The target is a lipoyl-binding domain-containing protein from Actinomycetes.

Target sequence: MADFVIRIPRVSVAVSEAELVELLVESGQHVEEGTPIYVVATEKAEQEVEAGASGTVQWTAAAGGTYDIGVQIGVITS

Starting antibody Fv, with VH and VL each numbered sequentially: VH: QVQLVQSGAEVKKPGASVKVSCKASGYTSTRYVMHWVRQAPGQGLEWMGRIYPSVNLTKYAPRLQDRVTMTRDTSTSTVYMELSSLRSEDTAVYYCARGDLIQLDKEYWGQGTTVTVSS VL: DVVMTQSPLSLPVTLGQPASISCKSSQSLLNMRGKNMLNWFQQRPGQSPRRLIYEASKRSSGVPDRFSGSGSGTDFTLKISRVEAEDVGVYYCMQTFEYPYTFGQGTRLEIK

The predicted pose of the binder on its target:
């Protein structure tokens, strides 16, 4: 069993936190690497973020929250 | 097959407000972003802001942030843009534009709403 | 604000010939995830804009493959390999790298 940890990505250099705008897939859903799975926004921009691995997504954070860069928001298990 | 239908043309006096609606027809996902873009007569395009309707999260262009409000009604798949304290330079065609968050290659535009501000 | 500068502003083209439109940004549009946040739009006379290209080079759904986008960082190009009569209109680039999102001033394509 391999886990890929889903973390808030750095969207731009000067930003230390991001808002988790939307989860595009449900916990328990299978995704392929490259599938858009969530949206983050900062004071500067927004970005759709793709799955970094294929597998089953489990979210540990809720949409609408603000998180520091690098904080875990879920995992993809294969 | 998705179409965005906007409310009809408006004529307003300076100082008034206008509220433009944008409703999706046909089958649509709830996973989208709605942008508003305006175009003054004979001019280019100006981004006004955007809303993520599922979470009611907005961001407005700084030039307009004191006067613009974007809202939604999820039960009718309708997004609204309200611009207050109208000035003659707000005369423009106002467009809604929808980006699909799941199928990123899909984007749809409304037909435009002409707002004329005249004294 | 990121300033988007298009050239040429007016582009007369013979039917069936290629066309090329340049867009330059006042700062790099390449984000930290390696994506160029640059879109191209077409506005035919009397119509709403329509997105042609997103992420600098990806074609939107339903856009003919004669339209292609290229470039990175600050310099971007939209190409039409063979211009057709229906391609008449104004073309805009737009950055989505940093709020407020901004458009170029437009390039009017005409058949001569």
């Amino acid at each position: 069993m391999a886990d890929f940890v889903i973390r808030i990505p750095r969207v731009s250099v000067a930003v230390s936190e991001a808002e988790l705008v939307e989860l595009l897939v449900e916990s328990g859903q299978h995704v392929e690497e490259g599938t858009p799975i969530y949206v983050v926004a900062t004071e500067k921009a927004e970005q759709e973020v793709e799955a970094g691995a294929s597998g089953t997504v489990q979210w540990t954070a809720a949409a609408g929250g603000t998180y520091d860069i690098g904080v875990q928001i879920g995992v993809i298990t294969s | 097959q998705v179409q965005l239908v906007q409310s009809g043309a408006e004529v307003k006096k300076p100082g008034a407000s206008v509220k433009v609606s944008c409703k999706a027809s046909g089958y649509t996902s709830t996973r989208y972003v709605m942008h508003w873009v305006r175009q003054a007569p004979g001019q280019g395009l100006e981004w006004m802001g955007r809303i993520y309707p599922s979470v009611n999260l907005t961001k407005y262009a700084p030039r307009l942030q004191d006067r613009v409000t974007m809202t939604r009604d999820t039960s009718t798949s309708t997004v609204y843009m309200e611009l207050s304290s109208l000035r003659s330079e707000d005369t423009a065609v106002y467009y809604c534009a929808r980006g699909d968050l799941i199928q990123l290659d899909k984007e749809y535009w409304g037909q435009g709403t002409t707002v004329t501000v005249s004294s | 604000d990121v300033v988007m500068t298009q050239s040429p502003l007016s582009l007369p083209v013979t039917l069936g010939q290629p066309a090329s439109i340049s867009c330059k940004s006042s700062q790099s549009l390449l984000n930290m995830r390696g994506k160029n946040m640059l879109n191209w739009f077409q506005q035919r006379p009397g119509q709403s804009p329509r997105r042609l290209i997103y992420e600098a080079s990806k074609r939107s759904s339903g856009v003919p493959d004669r339209f292609s986008g290229s470039g990175s960082g600050t310099d971007f190009t939209l190409k039409i390999s063979r211009v057709e009569a229906e391609d008449v209109g104004v073309y805009y680039c737009m950055q989505t790298f940093e709020y407020p999102y901004t458009f170029g001033q437009g390039t009017r394509l005409e058949i001569k």

Nothing here has been assayed: the structures and all effects on binding are a model's predictions.

## Phenylalanine at VL 33

VL Arg33, in CDR-L1, forms a salt bridge with the target's Glu50, hydrogen-bonds to Gln47 and rests against Val49. How is binding affected by phenylalanine in place of Arg33?

Positively, the model predicts, and this design becomes the current lead. The ring gives up both polar bonds but lies against the target's Pro9, Val11, Gln47 and Val49. Covering this largely hydrophobic patch probably outweighs the loss.

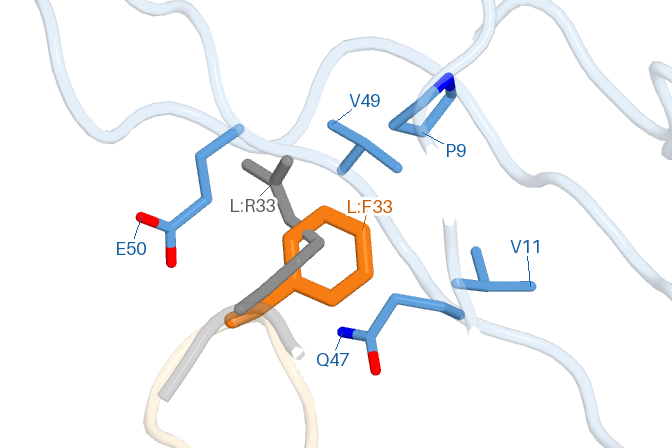
Phenylalanine (orange) in place of VL Arg33 (gray), with target Pro9, Val11, Gln47, Val49 and Glu50 in blue. Dashes in these pictures mark polar contacts in a single prediction; only those that persist from model to model count as bonds in the text.

## Isoleucine at VH 50

VH Arg50, in CDR-H2, pairs its charge with the target's Glu46. Could isoleucine in place of Arg50 give the binder a tighter hold?

No, the predicted hold is looser. Isoleucine only grazes Glu46, likely leaving that acid inside the interface without a countercharge.

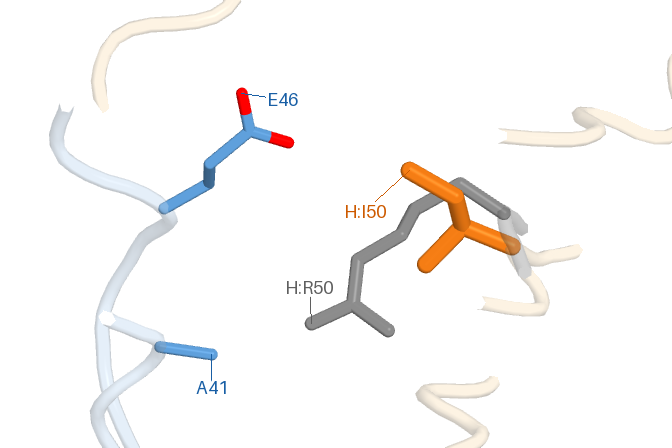
Isoleucine in place of VH Arg50, with target Ala41 and Glu46.

## Glutamate at VL 99

VL Tyr99, in CDR-L3, lies along the target from Glu43 to Glu46, with a hydrogen bond to Glu46 and a backbone-to-backbone one to Lys44. Is the binder improved by glutamate in place of Tyr99?

It appears not; predicted binding is far worse. The backbone bond survives, but the ring's packing is gone, and the new acid sits near target Glu46, where the two probably repel.

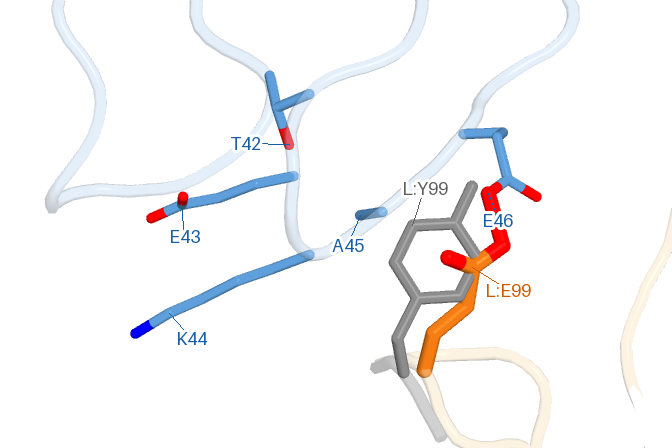
Glutamate in place of VL Tyr99, with target Thr42 through Glu46.

## Arginine at VL 98

VL Glu98, also in CDR-L3, just brushes the target's Lys44. What does arginine in place of Glu98 do to binding?

The prediction is far worse, and the model cannot place this binder with confidence. A positive charge near Lys44 may be unwelcome, but without a reliable structure that remains a guess.

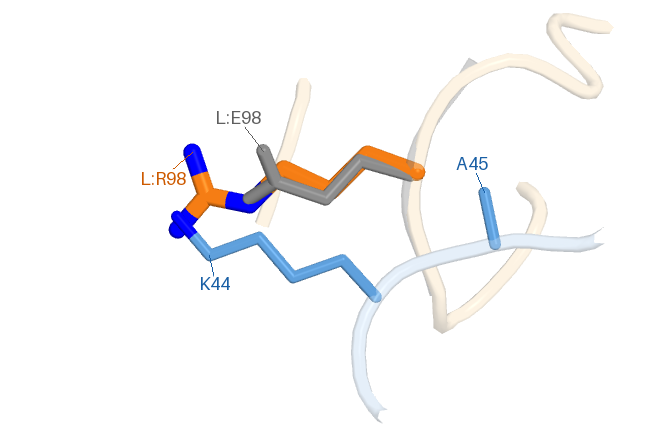
Arginine in place of VL Glu98, laid onto the earlier design's pose, with target Lys44 and Ala45.

## Phenylalanine at VL 99

The current lead still has VL Tyr99, stretched along target Glu43 to Glu46 and hydrogen-bonded to the latter. Could phenylalanine in place of Tyr99 tighten the hold?

Yes, the predicted hold is much tighter, making this the current lead. The ring stays against target Lys44, Ala45 and Glu46, and the backbone bond remains. Since Glu46 has other polar partners, the tyrosine hydroxyl may have cost more to pull out of water than its bond repaid.

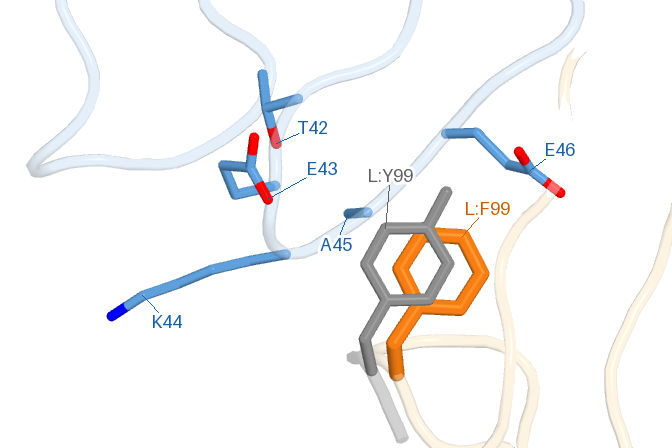
Phenylalanine in place of VL Tyr99, with target Thr42 through Glu46.

## Threonine at VL 32

VL Met32, in CDR-L1, leans on a target loop at Arg10, Val11 and Val13. Does threonine in place of Met32 improve the binder?

Apparently not; predicted binding is about the same, so methionine stays. Threonine swaps that packing for a hydrogen bond to the backbone of Arg10, seemingly an even trade.

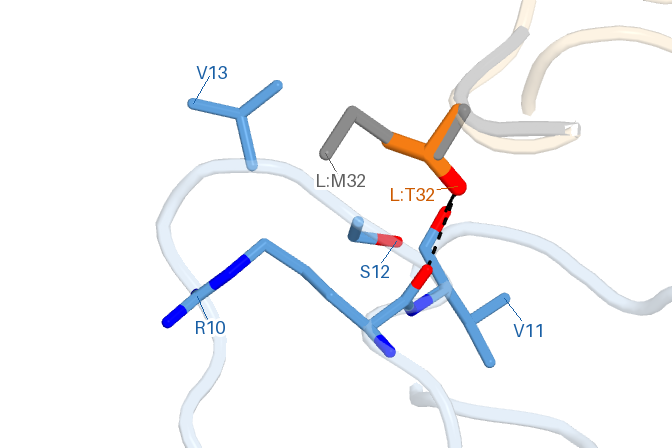
Threonine in place of VL Met32, with target Arg10 through Val13.

## Glutamine at VL 32

How is binding affected by glutamine in place of VL Met32, against the same target Arg10, Val11 and Val13?

Negatively, in the model. Glutamine is similar in length but polar, and only skims those residues. It seems to offer neither methionine's packing nor threonine's compensating bond.

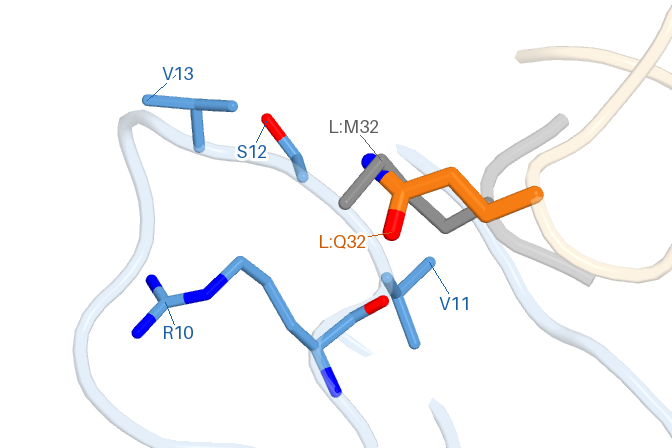
Glutamine in place of VL Met32, with target Arg10 through Val13.

## Asparagine at VH 52

VH Tyr52, in CDR-H2, covers the target's Val21, Val39 and Glu46 and hydrogen-bonds to that glutamate. Could asparagine in place of Tyr52 strengthen the grip?

No, the computed grip is far weaker. Asparagine bonds to the backbone of Val21 but is probably too small and polar to cover the valines. VH Arg31 also loses its contacts with target Glu22 and Leu24.

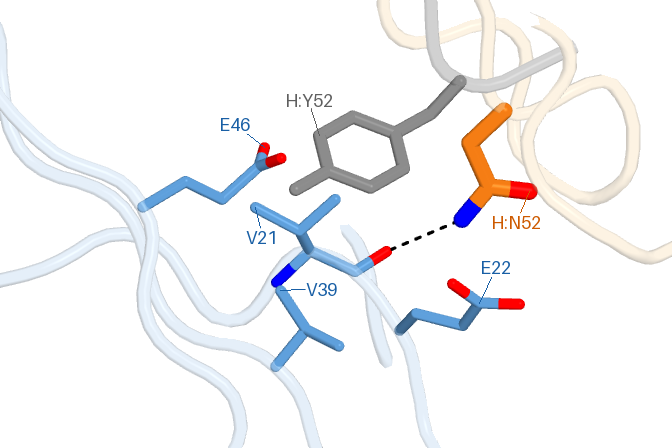
Asparagine in place of VH Tyr52, with target Val21, Glu22, Val39 and Glu46.

## Aspartate at VL 98

VL Glu98 makes only glancing contact with target Lys44. Is the binder better with aspartate in place of Glu98?

It appears not; predicted binding falls sharply. Aspartate keeps both the charge and the faint contact. Glutamate's extra length may matter, but the contacts don't explain a drop this large.

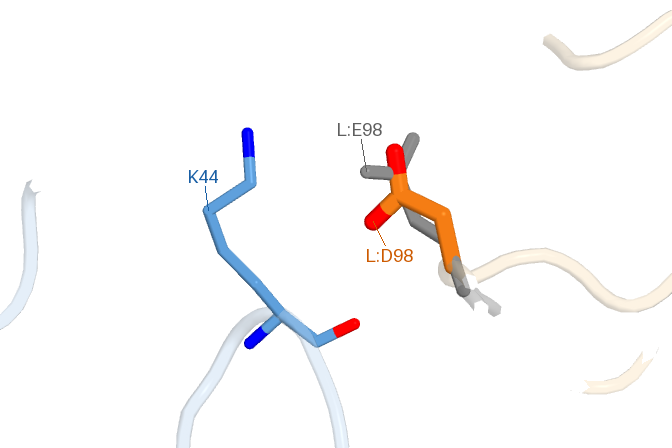
Aspartate in place of VL Glu98, with target Lys44.

## Leucine at VL 99

VL Phe99 sits against the target's Lys44, Ala45 and Glu46. How does binding respond to leucine in place of Phe99?

Very poorly, by prediction. Leucine keeps the backbone bond and still meets Lys44 and Glu46, but loses Ala45, while VH Lys59 drops a hydrogen bond to the backbone of target Glu43. The site seems to need a flat ring as well as hydrophobicity.

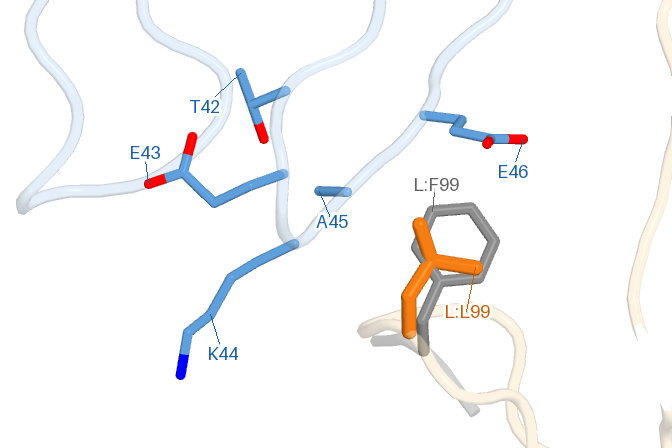
Leucine in place of VL Phe99, with target Thr42 through Glu46.

## Valine at VL 37

VL Met37, in CDR-L1, hardly reaches the target's Gln47. Could valine in place of Met37 give a tighter hold?

No, a looser one is expected. Valine's contact with Gln47 is just as marginal, so the interface offers no clear explanation. Methionine may help support the loop's shape.

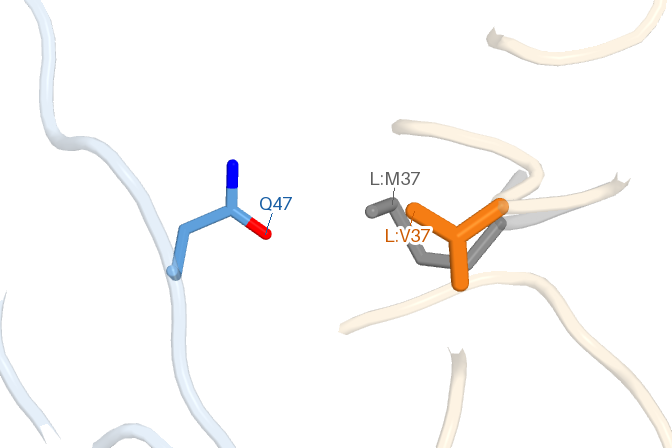
Valine in place of VL Met37, with target Gln47.

## Arginine at VH 101

VH Leu101, in CDR-H3, nestles against the target's Leu24 and Glu48. Is the binder improved by arginine in place of Leu101?

Seemingly not; modelled binding worsens. Arginine keeps those contacts, reaches target Val39 and forms salt bridges with Glu22 and Glu48. However, VH Arg31 loses its own bridge to Glu22, so the arginines may be competing, and burying a charge probably carries a cost.

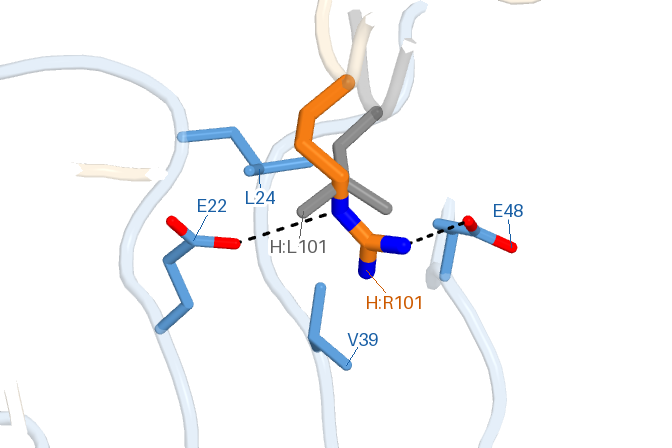
Arginine in place of VH Leu101, with target Glu22, Leu24, Val39 and Glu48.

## Leucine at VH 102

VH Ile102, in CDR-H3, lightly touches target Leu24 and Pro36. How is binding affected by leucine in place of Ile102?

It isn't, really, according to the model, and isoleucine stays. Leucine settles more closely against Leu24, but VH Arg31 loses packing with target Glu22, and these small shifts may cancel.

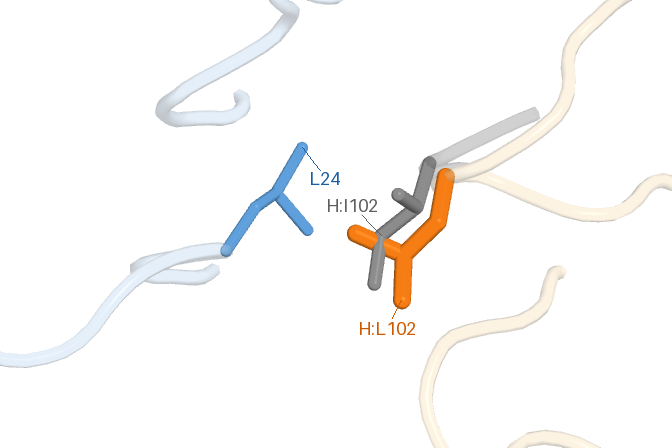
Leucine in place of VH Ile102, with target Leu24.

## Asparagine at VL 35

VL Lys35, in CDR-L1, forms a salt bridge with the target's Glu50. Could asparagine in place of Lys35 make the hold firmer?

No, it is predicted to loosen. The shorter, neutral side chain merely brushes target Gln47, and the missing salt bridge is the likely cause.

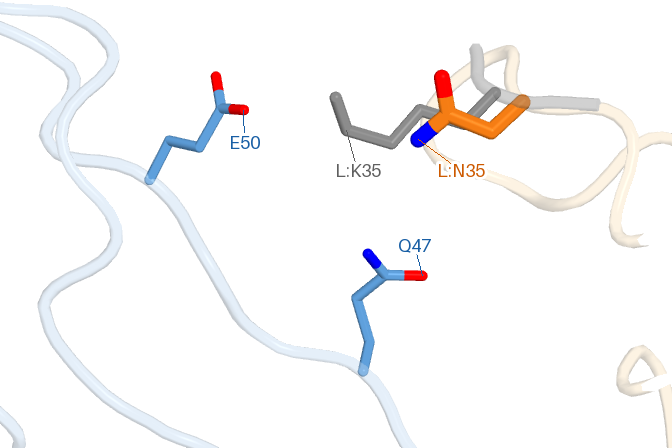
Asparagine in place of VL Lys35, with target Gln47 and Glu50.

## Serine at VH 57

VH Leu57, in CDR-H2, rests on Glu19 and Val21 in a target strand. Does serine in place of Leu57 make a better binder?

It appears not; the prediction hardly moves, and the current lead stands. Serine scarcely reaches either residue, but VH Val55 now meets Val21, which may make up the difference.

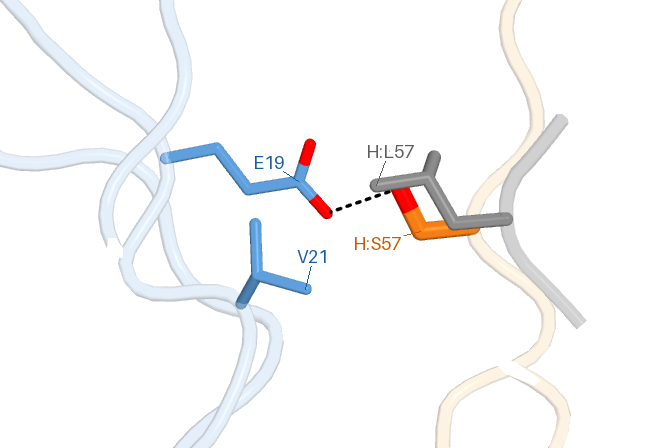
Serine in place of VH Leu57, with target Glu19 and Val21.

## Arginine at VL 33

VL Phe33 covers the target's Pro9, Val11, Gln47 and Val49. What happens to binding with arginine in place of Phe33, restoring the starting residue?

It weakens, the model says. Arginine touches Gln47 and Val49 but leaves Pro9 and Val11, and this time forms no salt bridge with target Glu50. That supports the idea that this patch prefers hydrophobic cover.

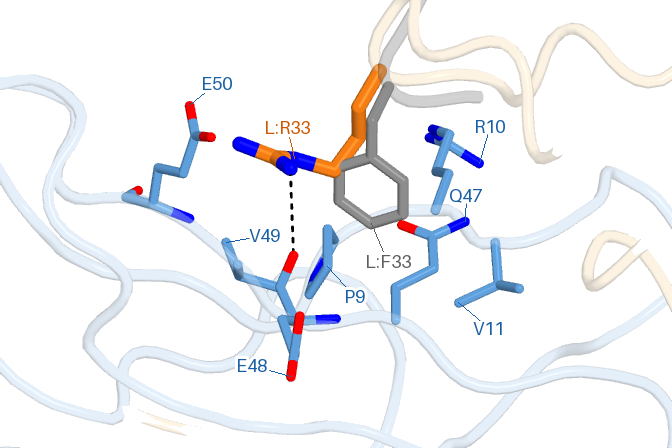
Arginine in place of VL Phe33, with target Pro9 through Val11 and Gln47 through Glu50.

## Isoleucine at VH 101

VH Leu101 contacts both Leu24 and Glu48 on the target. Could isoleucine in place of Leu101 tighten the hold?

No, the modelled hold is far looser. Isoleucine keeps only Leu24, and VH Arg31 loses its salt bridge to target Glu22, as it did with arginine here. Branching closer to the backbone may fit this space poorly.

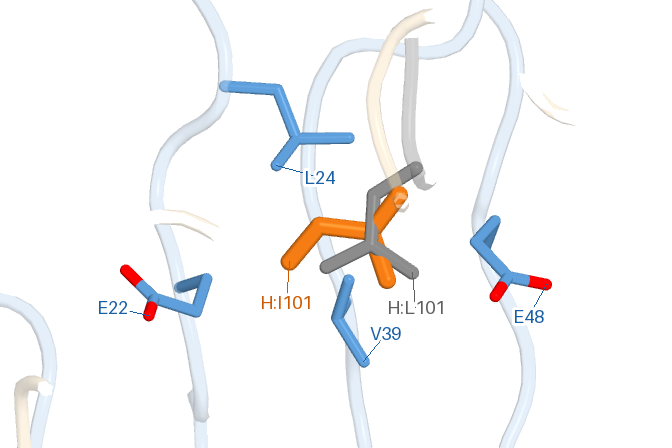
Isoleucine in place of VH Leu101, with target Glu22, Leu24, Val39 and Glu48.

## Asparagine at VH 57

VH Leu57 still lies against target Glu19 and Val21. Is the binder improved by asparagine in place of Leu57?

It appears so: predicted binding is better, and this becomes the current lead. Asparagine keeps the Val21 contact and hydrogen-bonds to Glu19, while VH Val55 settles onto target Val21 and Glu22. Combining packing with a polar bond, which neither leucine nor serine does, probably explains the gain.

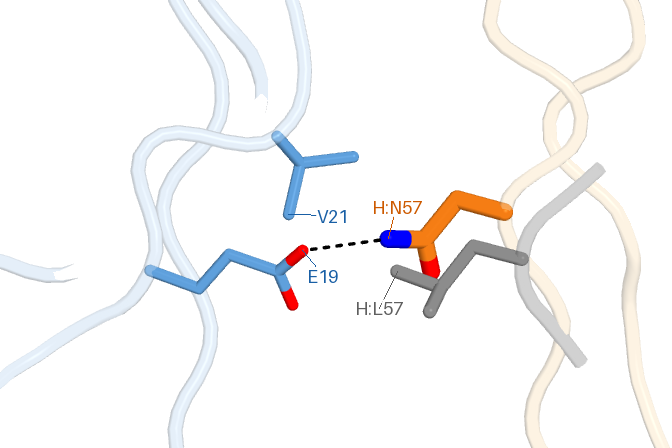
Asparagine in place of VH Leu57, with target Glu19 and Val21.

## What the target wants

The best design carries three mutations: phenylalanine in place of VL Arg33, phenylalanine in place of VL Tyr99 and asparagine in place of VH Leu57. It is predicted to bind far better than the start, with a confidently modelled interface.

Final sequence: VH: QVQLVQSGAEVKKPGASVKVSCKASGYTSTRYVMHWVRQAPGQGLEWMGRIYPSVNNTKYAPRLQDRVTMTRDTSTSTVYMELSSLRSEDTAVYYCARGDLIQLDKEYWGQGTTVTVSS VL: DVVMTQSPLSLPVTLGQPASISCKSSQSLLNMFGKNMLNWFQQRPGQSPRRLIYEASKRSSGVPDRFSGSGSGTDFTLKISRVEAEDVGVYYCMQTFEFPYTFGQGTRLEIK

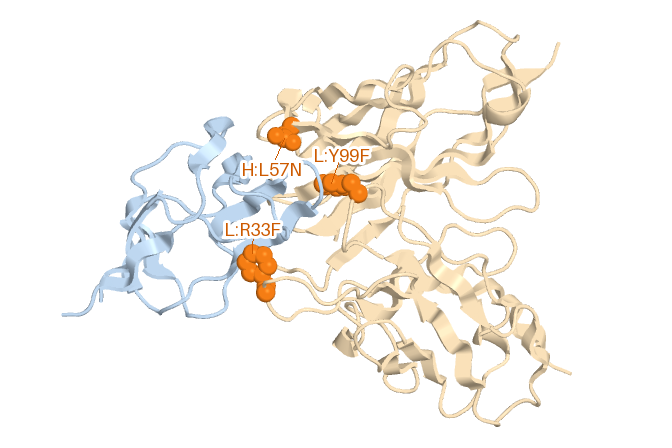
The final complex, with the target pale blue, the binder pale orange and the mutated side chains as orange spheres.

The predictions favor aromatic rings at three sites: VL Phe33 over the target's Pro9, Val11 and Val49, VH Tyr52 over its Val21 and Val39, and VL Phe99 along Lys44 to Glu46. They also favor partners for the target's acids, with VH Arg50 at Glu46, VL Lys35 at Glu50 and VH Asn57 at Glu19. VH Arg31 bridges to target Glu22 and Glu26, though no mutation tests it directly.

Shape seems to count too. The model prefers leucine at VH 101 and glutamate at VL 98 over even their closest relatives, and methionine over valine at VL 37. There is more room at VH 102, which accepts leucine, and at VL 32, which tolerates threonine but not glutamine.

The predictions argue against removing the rings, breaking existing salt bridges or placing an acid beside target Glu46. Nor does this acidic surface welcome positive charge everywhere: at VL 33 and VH 101, a well-fitting hydrophobic side chain is predicted to do better than arginine.